Designing a nanobody against dihydroorotase

The target, dihydroorotase from Flavobacteriaceae (possibly one domain of it): MKNVILIVVFALFSLNLEAQQQKTGIENDVKVGTMLTINKPSTQEYMHIQFPRRNIIIKRGGIVNMNNISGKEVVVSKIGENRKGVVVVTLKRADGRKFFNSFPIVKANLNDALAAGELVL

The starting nanobody, numbered sequentially like the target: QVQLVESGGGLVQAGGSLRLSCAASGRTSGISSVGWFRQAPGKERESVAAINLKTGDTHYADSVKGRFTISRDNSKNTVYLQMNSLKPEDTAVYYCAALDLIREGGTTVKMYWGQGTQVTVSS

Here is the predicted structure of the unmutated complex.
Amino acid sequence: MKNVILIVVFALFSLNLEAQQQKTGIENDVKVGTMLTINKPSTQEYMHIQFPRRNIIIKRGGIVNMNNISGKEVVVSKIGENRKGVVVVTLKRADGRKFFNSFPIVKANLNDALAAGELVL
Amino acid sequence: QVQLVESGGGLVQAGGSLRLSCAASGRTSGISSVGWFRQAPGKERESVAAINLKTGDTHYADSVKGRFTISRDNSKNTVYLQMNSLKPEDTAVYYCAALDLIREGGTTVKMYWGQGTQVTVSS
Repeated sequence: MKNVILIVVFALFSLNLEAQQQKTGIENDVKVGTMLTINKPSTQEYMHIQFPRRNIIIKRGGIVNMNNISGKEVVVSKIGENRKGVVVVTLKRADGRKFFNSFPIVKANLNDALAAGELVL
Repeated sequence: QVQLVESGGGLVQAGGSLRLSCAASGRTSGISSVGWFRQAPGKERESVAAINLKTGDTHYADSVKGRFTISRDNSKNTVYLQMNSLKPEDTAVYYCAALDLIREGGTTVKMYWGQGTQVTVSS
């Protein structure tokens, strides 16, 4: 019975490795309802996620806490384009909370954020 | 569909240079942004550089700024990563990724990855 459990666990681990390798080529779609994860900023600050400025957060009675933003899951609620043809998404937190206890949504330049690794699927 | 092929990796001594290429084929007209990523053994994949093909804006990770340059050749559907002043810490598999915008059936963004090219920097 012990050896059967070890074999099943090894087989499940092997299937996970193959699924990761199948991400080469065509990857996931991003559309309304897609969940993304906020990753680390690509510089000292996020360049492609439009977080409100610190003084605006404070004026709204919010809490400026950038330490906890990396790792948070978000949901795409809207996809649009600006006048330059840049794809802009509206993001809300997947847990239903507000960004900085004060902003229900933020916007992001989706393709740039994905290309820079600031958002991940 | 879009296919991406990286090339230009190899073995180089510290302080040396390499130029990576990301050649795109297929339906490339919808590609809006291209990013270079790298993954070293035992580490998470990390962003290196990115270019917005609509605006020309570029972006670099702090660890490579001033040493790496991303550029494009529109006539060849190719994006380059010029890597100068290479360090052993730059050793990784380098991947390019492209973001394609599809409007039919609602707006969708597809992300495509290449197979990767190995860069090894020896001391």

All structures and binding effects here are model predictions, so experiments might show something different.

1. Replacement S32L; predicted standing against the reference, which is the best design so far and initially the starting one: underperforms it. In the reference, S32 of the binder's CDR1 loop hydrogen-bonds to target N111. Leucine has no hydroxyl to make that bond, a plausible cause, although the variant cannot be placed reliably enough to read its contacts.

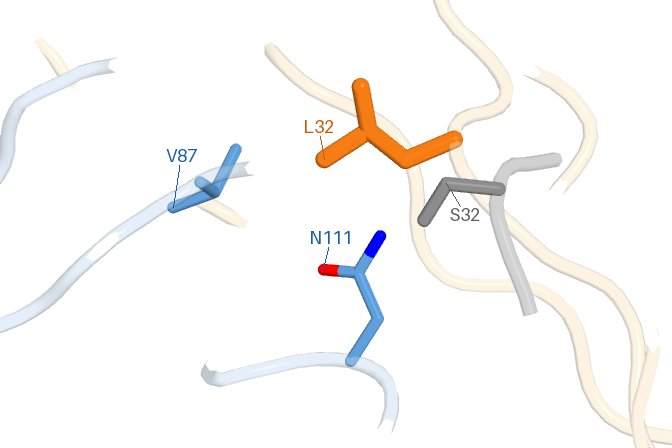
S32L beside target V87 and N111, with the old side chain gray, the new one orange and target residues blue. In every panel, a dashed line is a polar contact in that particular model; the discussion ignores those that don't recur across predictions.

2. As long as V34T is included, the binder is expected to underperform the reference. V34, also in CDR1, only grazes target A115. Threonine is similar in shape but more polar. The variant's binding position is uncertain, and so faint an original contact does not explain the loss.

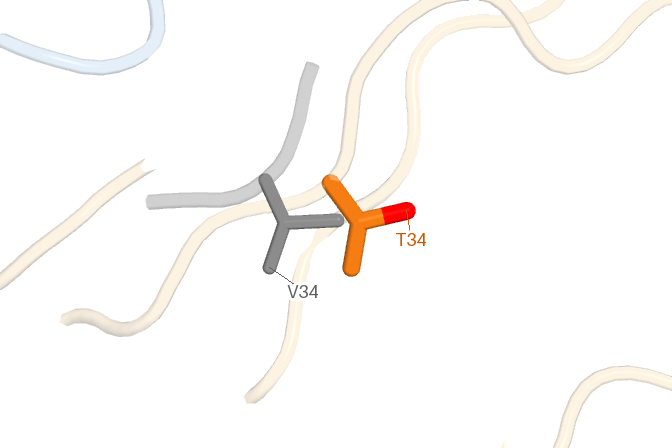
V34T, with no target residue near enough to be drawn.

3. With S32Y, predicted affinity for the target decreases, and no dependable complex emerges. Tyrosine has a hydroxyl, but carries it at the far end of a large ring, where it probably cannot reproduce serine's hydrogen bond to target N111.

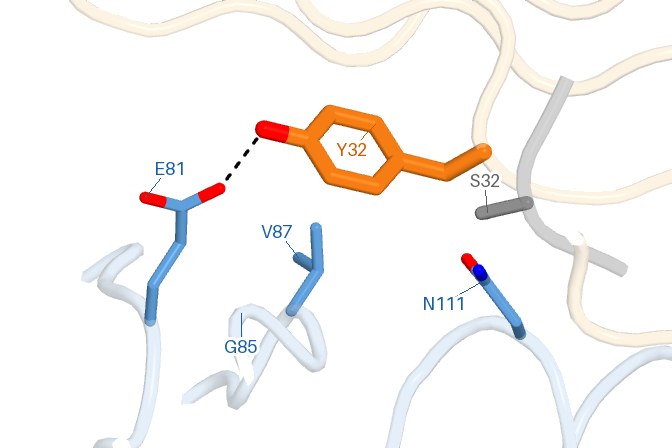
S32Y with target E81, G85, V87 and N111.

4. In the Y112A variant, the modelled interaction with the target is weakened. The binder's Y112, in CDR3, lightly brushes target I26 and E27, and the alanine version has no trustworthy placement. The ring may support the loop itself, but the contacts leave the cause open.

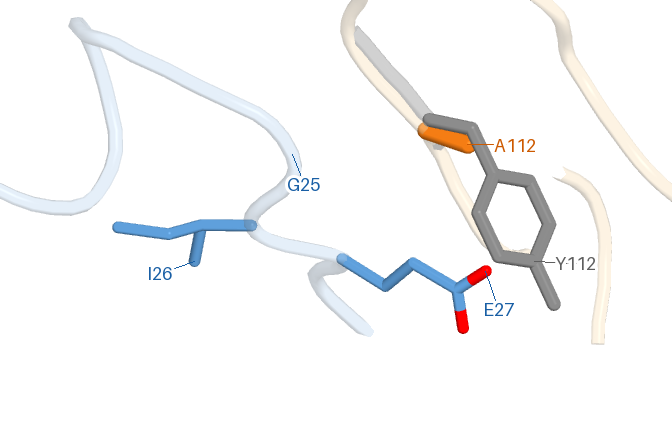
Y112A with target G25, I26 and E27.

5. Replacement Y112W; predicted standing: far below the reference. Tryptophan keeps an aromatic ring near target I26 and E27, yet the complex is again uncertain. Both a smaller and a larger side chain fare worse, which suggests that tyrosine's particular shape matters more than its light contacts imply.

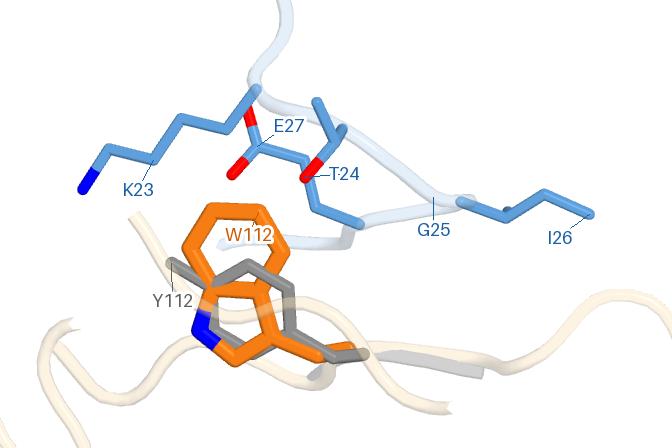
Y112W with target residues K23 through E27.

6. As long as H59L is included, the binder is expected to fall far short of the reference. H59 in CDR2 hydrogen-bonds to target S42 and lies against S42, M47 and A116. Leucine offers neither a flat ring nor polar side-chain atoms, so it probably cannot do both jobs. The model finds no convincing arrangement for it.

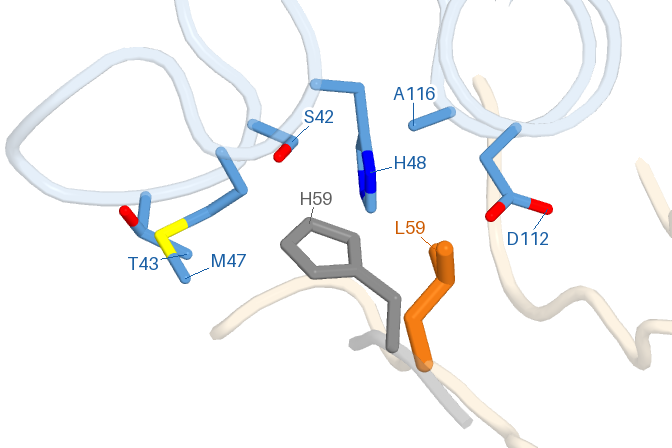
H59L with target S42, T43, M47, H48, D112 and A116.

7. With M111Q, predicted affinity decreases. The binder's M111, in CDR3, rests against target L114 and L121. Glutamine has a similar length but a polar tip, which may suit those leucines less well in this version of the binder. Its own contacts are unknown because the complex is poorly defined.

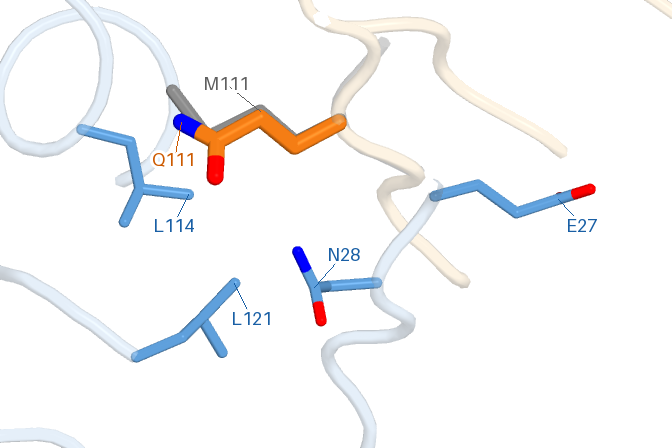
M111Q with target E27, N28, L114 and L121.

8. In the M111K variant, the modelled interaction is greatly weakened, again without a reliable placement. Lysine would bring a full charge to where methionine meets target L114 and L121. Taking a charge out of water is costly, which could explain why it fares worse than neutral glutamine.

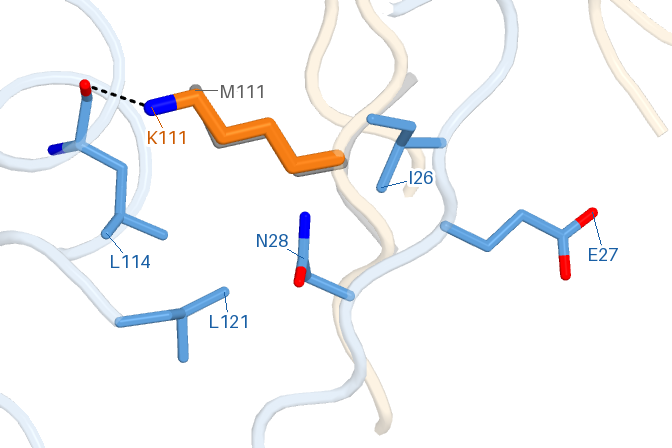
M111K with target I26, E27, N28, L114 and L121.

9. Replacement L99F; predicted standing: far above the reference. This CDR3 position sits against N111, L114 and A115 on a target helix. Phenylalanine keeps those contacts and adds a backbone hydrogen bond to N111. Elsewhere, binder S47 gains a hydrogen bond to the backbone of target A115, binder H59 gains one to target H48, and binder K54 meets target G85. The broader ring seems to seat the whole binder better. L99F is carried forward in the new reference.

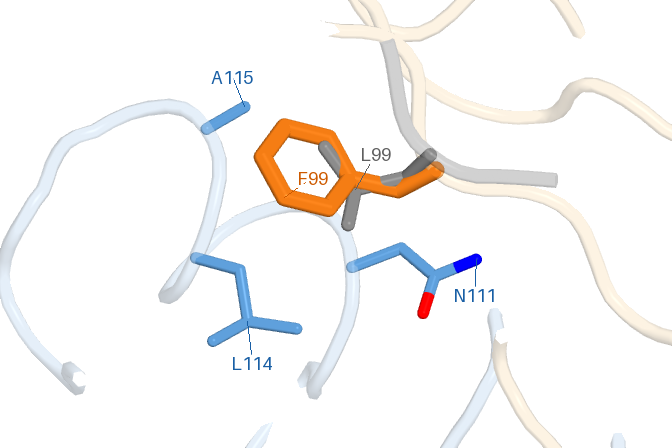
L99F with target N111, L114 and A115.

10. As long as T107Y is included, the binder is expected to outbind the reference. T107 in CDR3 touches only target I79, whereas tyrosine stretches along the strand over I79, G80 and E81. Glycine leaves room for a flat ring, and the wider coverage apparently outweighs losing the contact between binder K54 and target G85. T107Y joins the reference.

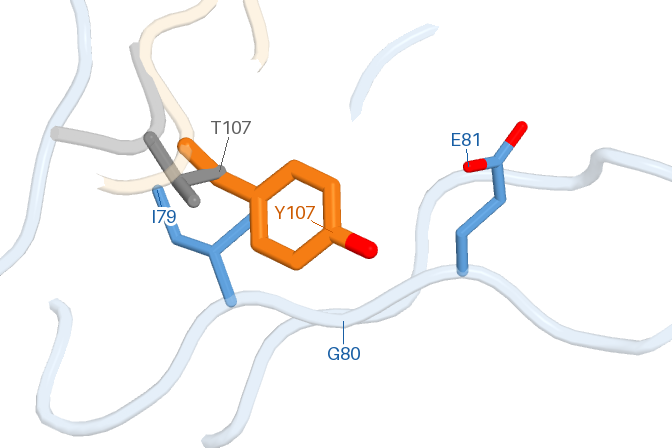
T107Y with target I79, G80 and E81.

11. With A50G, predicted affinity decreases. The methyl group of A50 in CDR2 nestles against target A115, while glycine makes no lasting contact. Binder H59 also loses its hydrogen bonds to target S42 and H48, and binder D62 loses its bond to the backbone of target Q44. A single methyl may therefore help position this whole side of the interface.

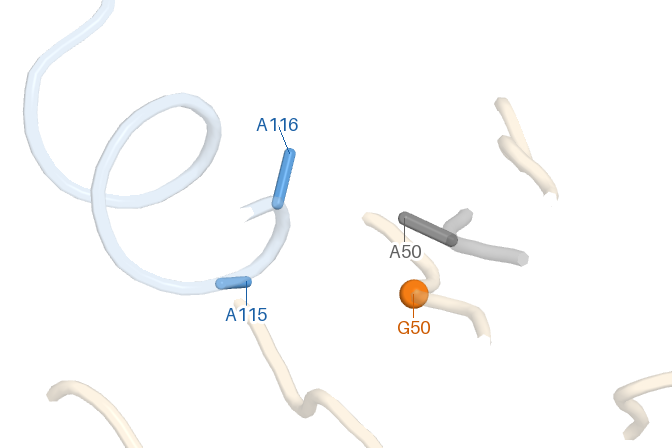
A50G with target A115 and A116.

12. In the S32A variant, the modelled interaction is weakened. Alanine still touches target N111 but cannot hydrogen-bond through its side chain, and a new bond from binder Y107 to target E81 does not make up the difference. Since a small residue loses here as leucine and tyrosine do, the likely requirement is serine's well-placed hydroxyl.

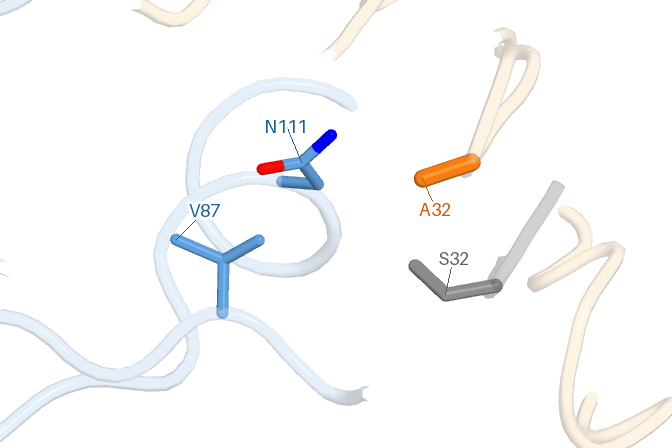
S32A with target V87 and N111.

13. Replacements G35D, R103S and V109I; predicted standing: far below the reference, with no credible complex. G35D puts a charge at a CDR1 position that skims target A115. In CDR3, R103S removes the salt bridge to target E81, and V109I enlarges a residue that lies against target L110 and N111 and pairs its backbone with target V30. Any of these could be responsible, and this step cannot separate them.

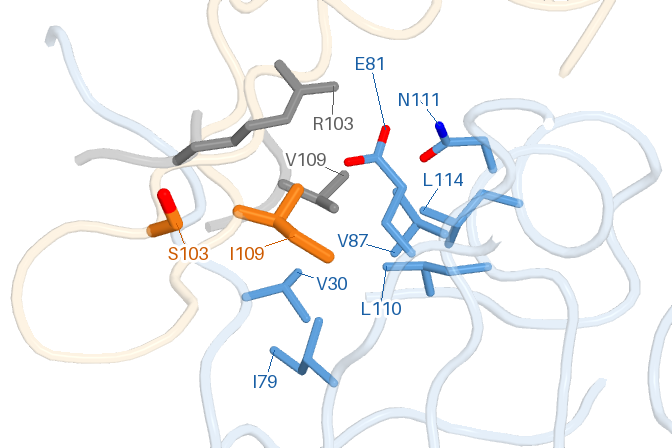
V109I and R103S with target V30, I79, E81, V87, L110, N111 and L114.

14. As long as L101N is included, the binder is expected to trail the reference by a wide margin. L101 in CDR3 covers target E81 and V87, while asparagine hydrogen-bonds to target N111 instead. Binder Y107 and V109 now reach V87, and Y107 bonds to E81. However, binder H59 loses target M47, and binder D62 loses its hydrogen bonds to the backbone of target S42 and Q44. The binder appears to shift, and the new bonds seem a poor trade for leucine's nonpolar fit.

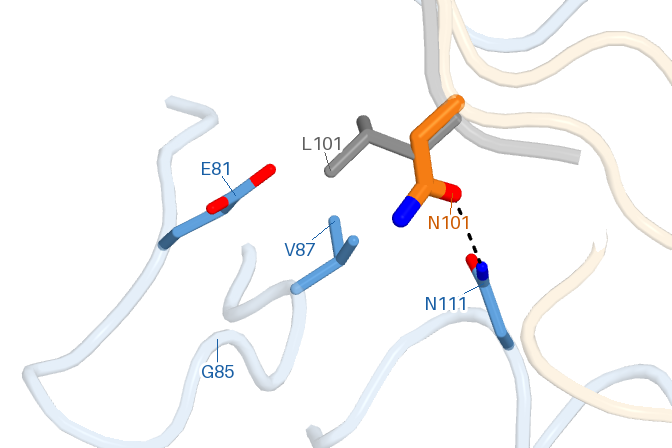
L101N with target E81, G85, V87 and N111, the old binder overlaid on the new pose.

15. With F99Y, D100N and V109T, all in CDR3, predicted affinity stays about the same. Y99 keeps the ring against the target helix, losing the backbone hydrogen bond to N111 but bonding to the backbone of L114. N100 gives up a marginal contact with target N111. T109 keeps its backbone pairing with target V30 and exchanges contact with L110 for a hydrogen bond to N111. The replacements may each be neutral or may offset one another, and none is carried forward.

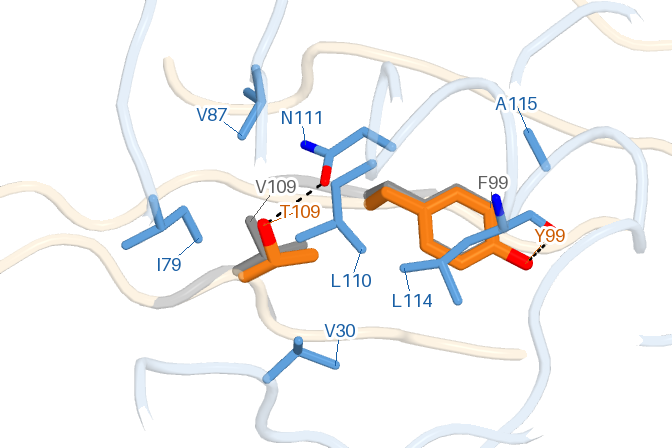
V109T and F99Y with target V30, I79, V87, L110, N111, L114 and A115.

16. In the variant with I31T, D100V and M111Q, the modelled interaction is strengthened. Position 31 in CDR1 has no stable target contact before or after, and position 100 in CDR3 still only grazes target N111. Binder Q111 stays against target L121 but loses methionine's contact and backbone hydrogen bond with target N28, while binder Y107 loses contact with target E81. These contacts do not explain the gain. M111Q alone was unfavorable in step 7, so its effect may depend on its surroundings, or the other replacements may outweigh it. None can be credited individually, and all three are kept.

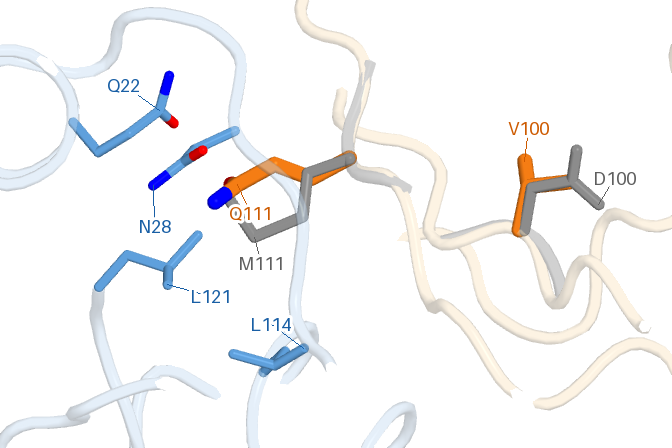
M111Q and D100V with target Q22, N28, L114 and L121.

The best design overall carries I31T, L99F, D100V, T107Y and M111Q. It is predicted to bind far better than the starting nanobody, and its interface is modelled with confidence.

Its sequence: QVQLVESGGGLVQAGGSLRLSCAASGRTSGTSSVGWFRQAPGKERESVAAINLKTGDTHYADSVKGRFTISRDNSKNTVYLQMNSLKPEDTAVYYCAAFVLIREGGYTVKQYWGQGTQVTVSS

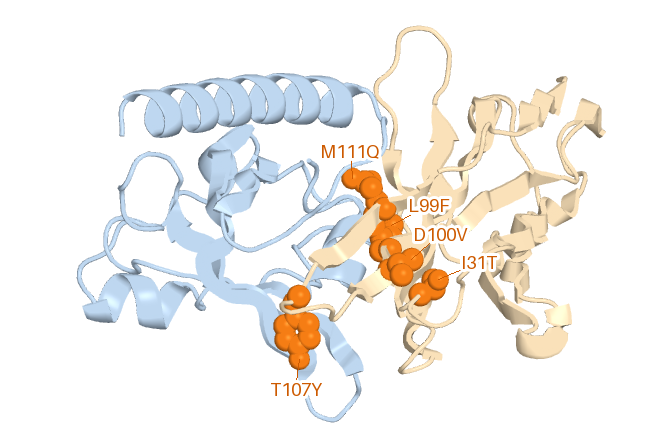
The whole final complex, with the target pale blue, the binder pale orange and side chains that differ from the start as orange spheres.

The predictions favor a binder that covers the target helix around N111 to A116 with a mix of nonpolar surface and well-placed hydrogen bonds. That means an aromatic ring at binder position 99, with phenylalanine the best supported, alanine's methyl at 50 against target A115, and serine at 32 to bond with target N111. Binder S33 and N52, never varied here, bond to target D112, and S47 bonds to the helix backbone.

On one flank, the predictions favor histidine at binder position 59, reaching target S42, M47 and H48, with D62 bonding to the target backbone nearby. On the other, they favor tyrosine at 107 over target I79 and G80, and leucine at 101 over target V87. The final binder also retains salt bridges from R103 to target E81 and from K110 to target D29, and the backbone pairing of V109 with target V30, though no step tests these in isolation.

The predictions argue against losing the hydroxyl of binder S32 or the methyl of A50, putting leucine at 59 or asparagine at 101, and placing lysine at 111 beside the target's leucines. They also favor leaving binder V34 and Y112 as they are, even though both make only light contact with the target.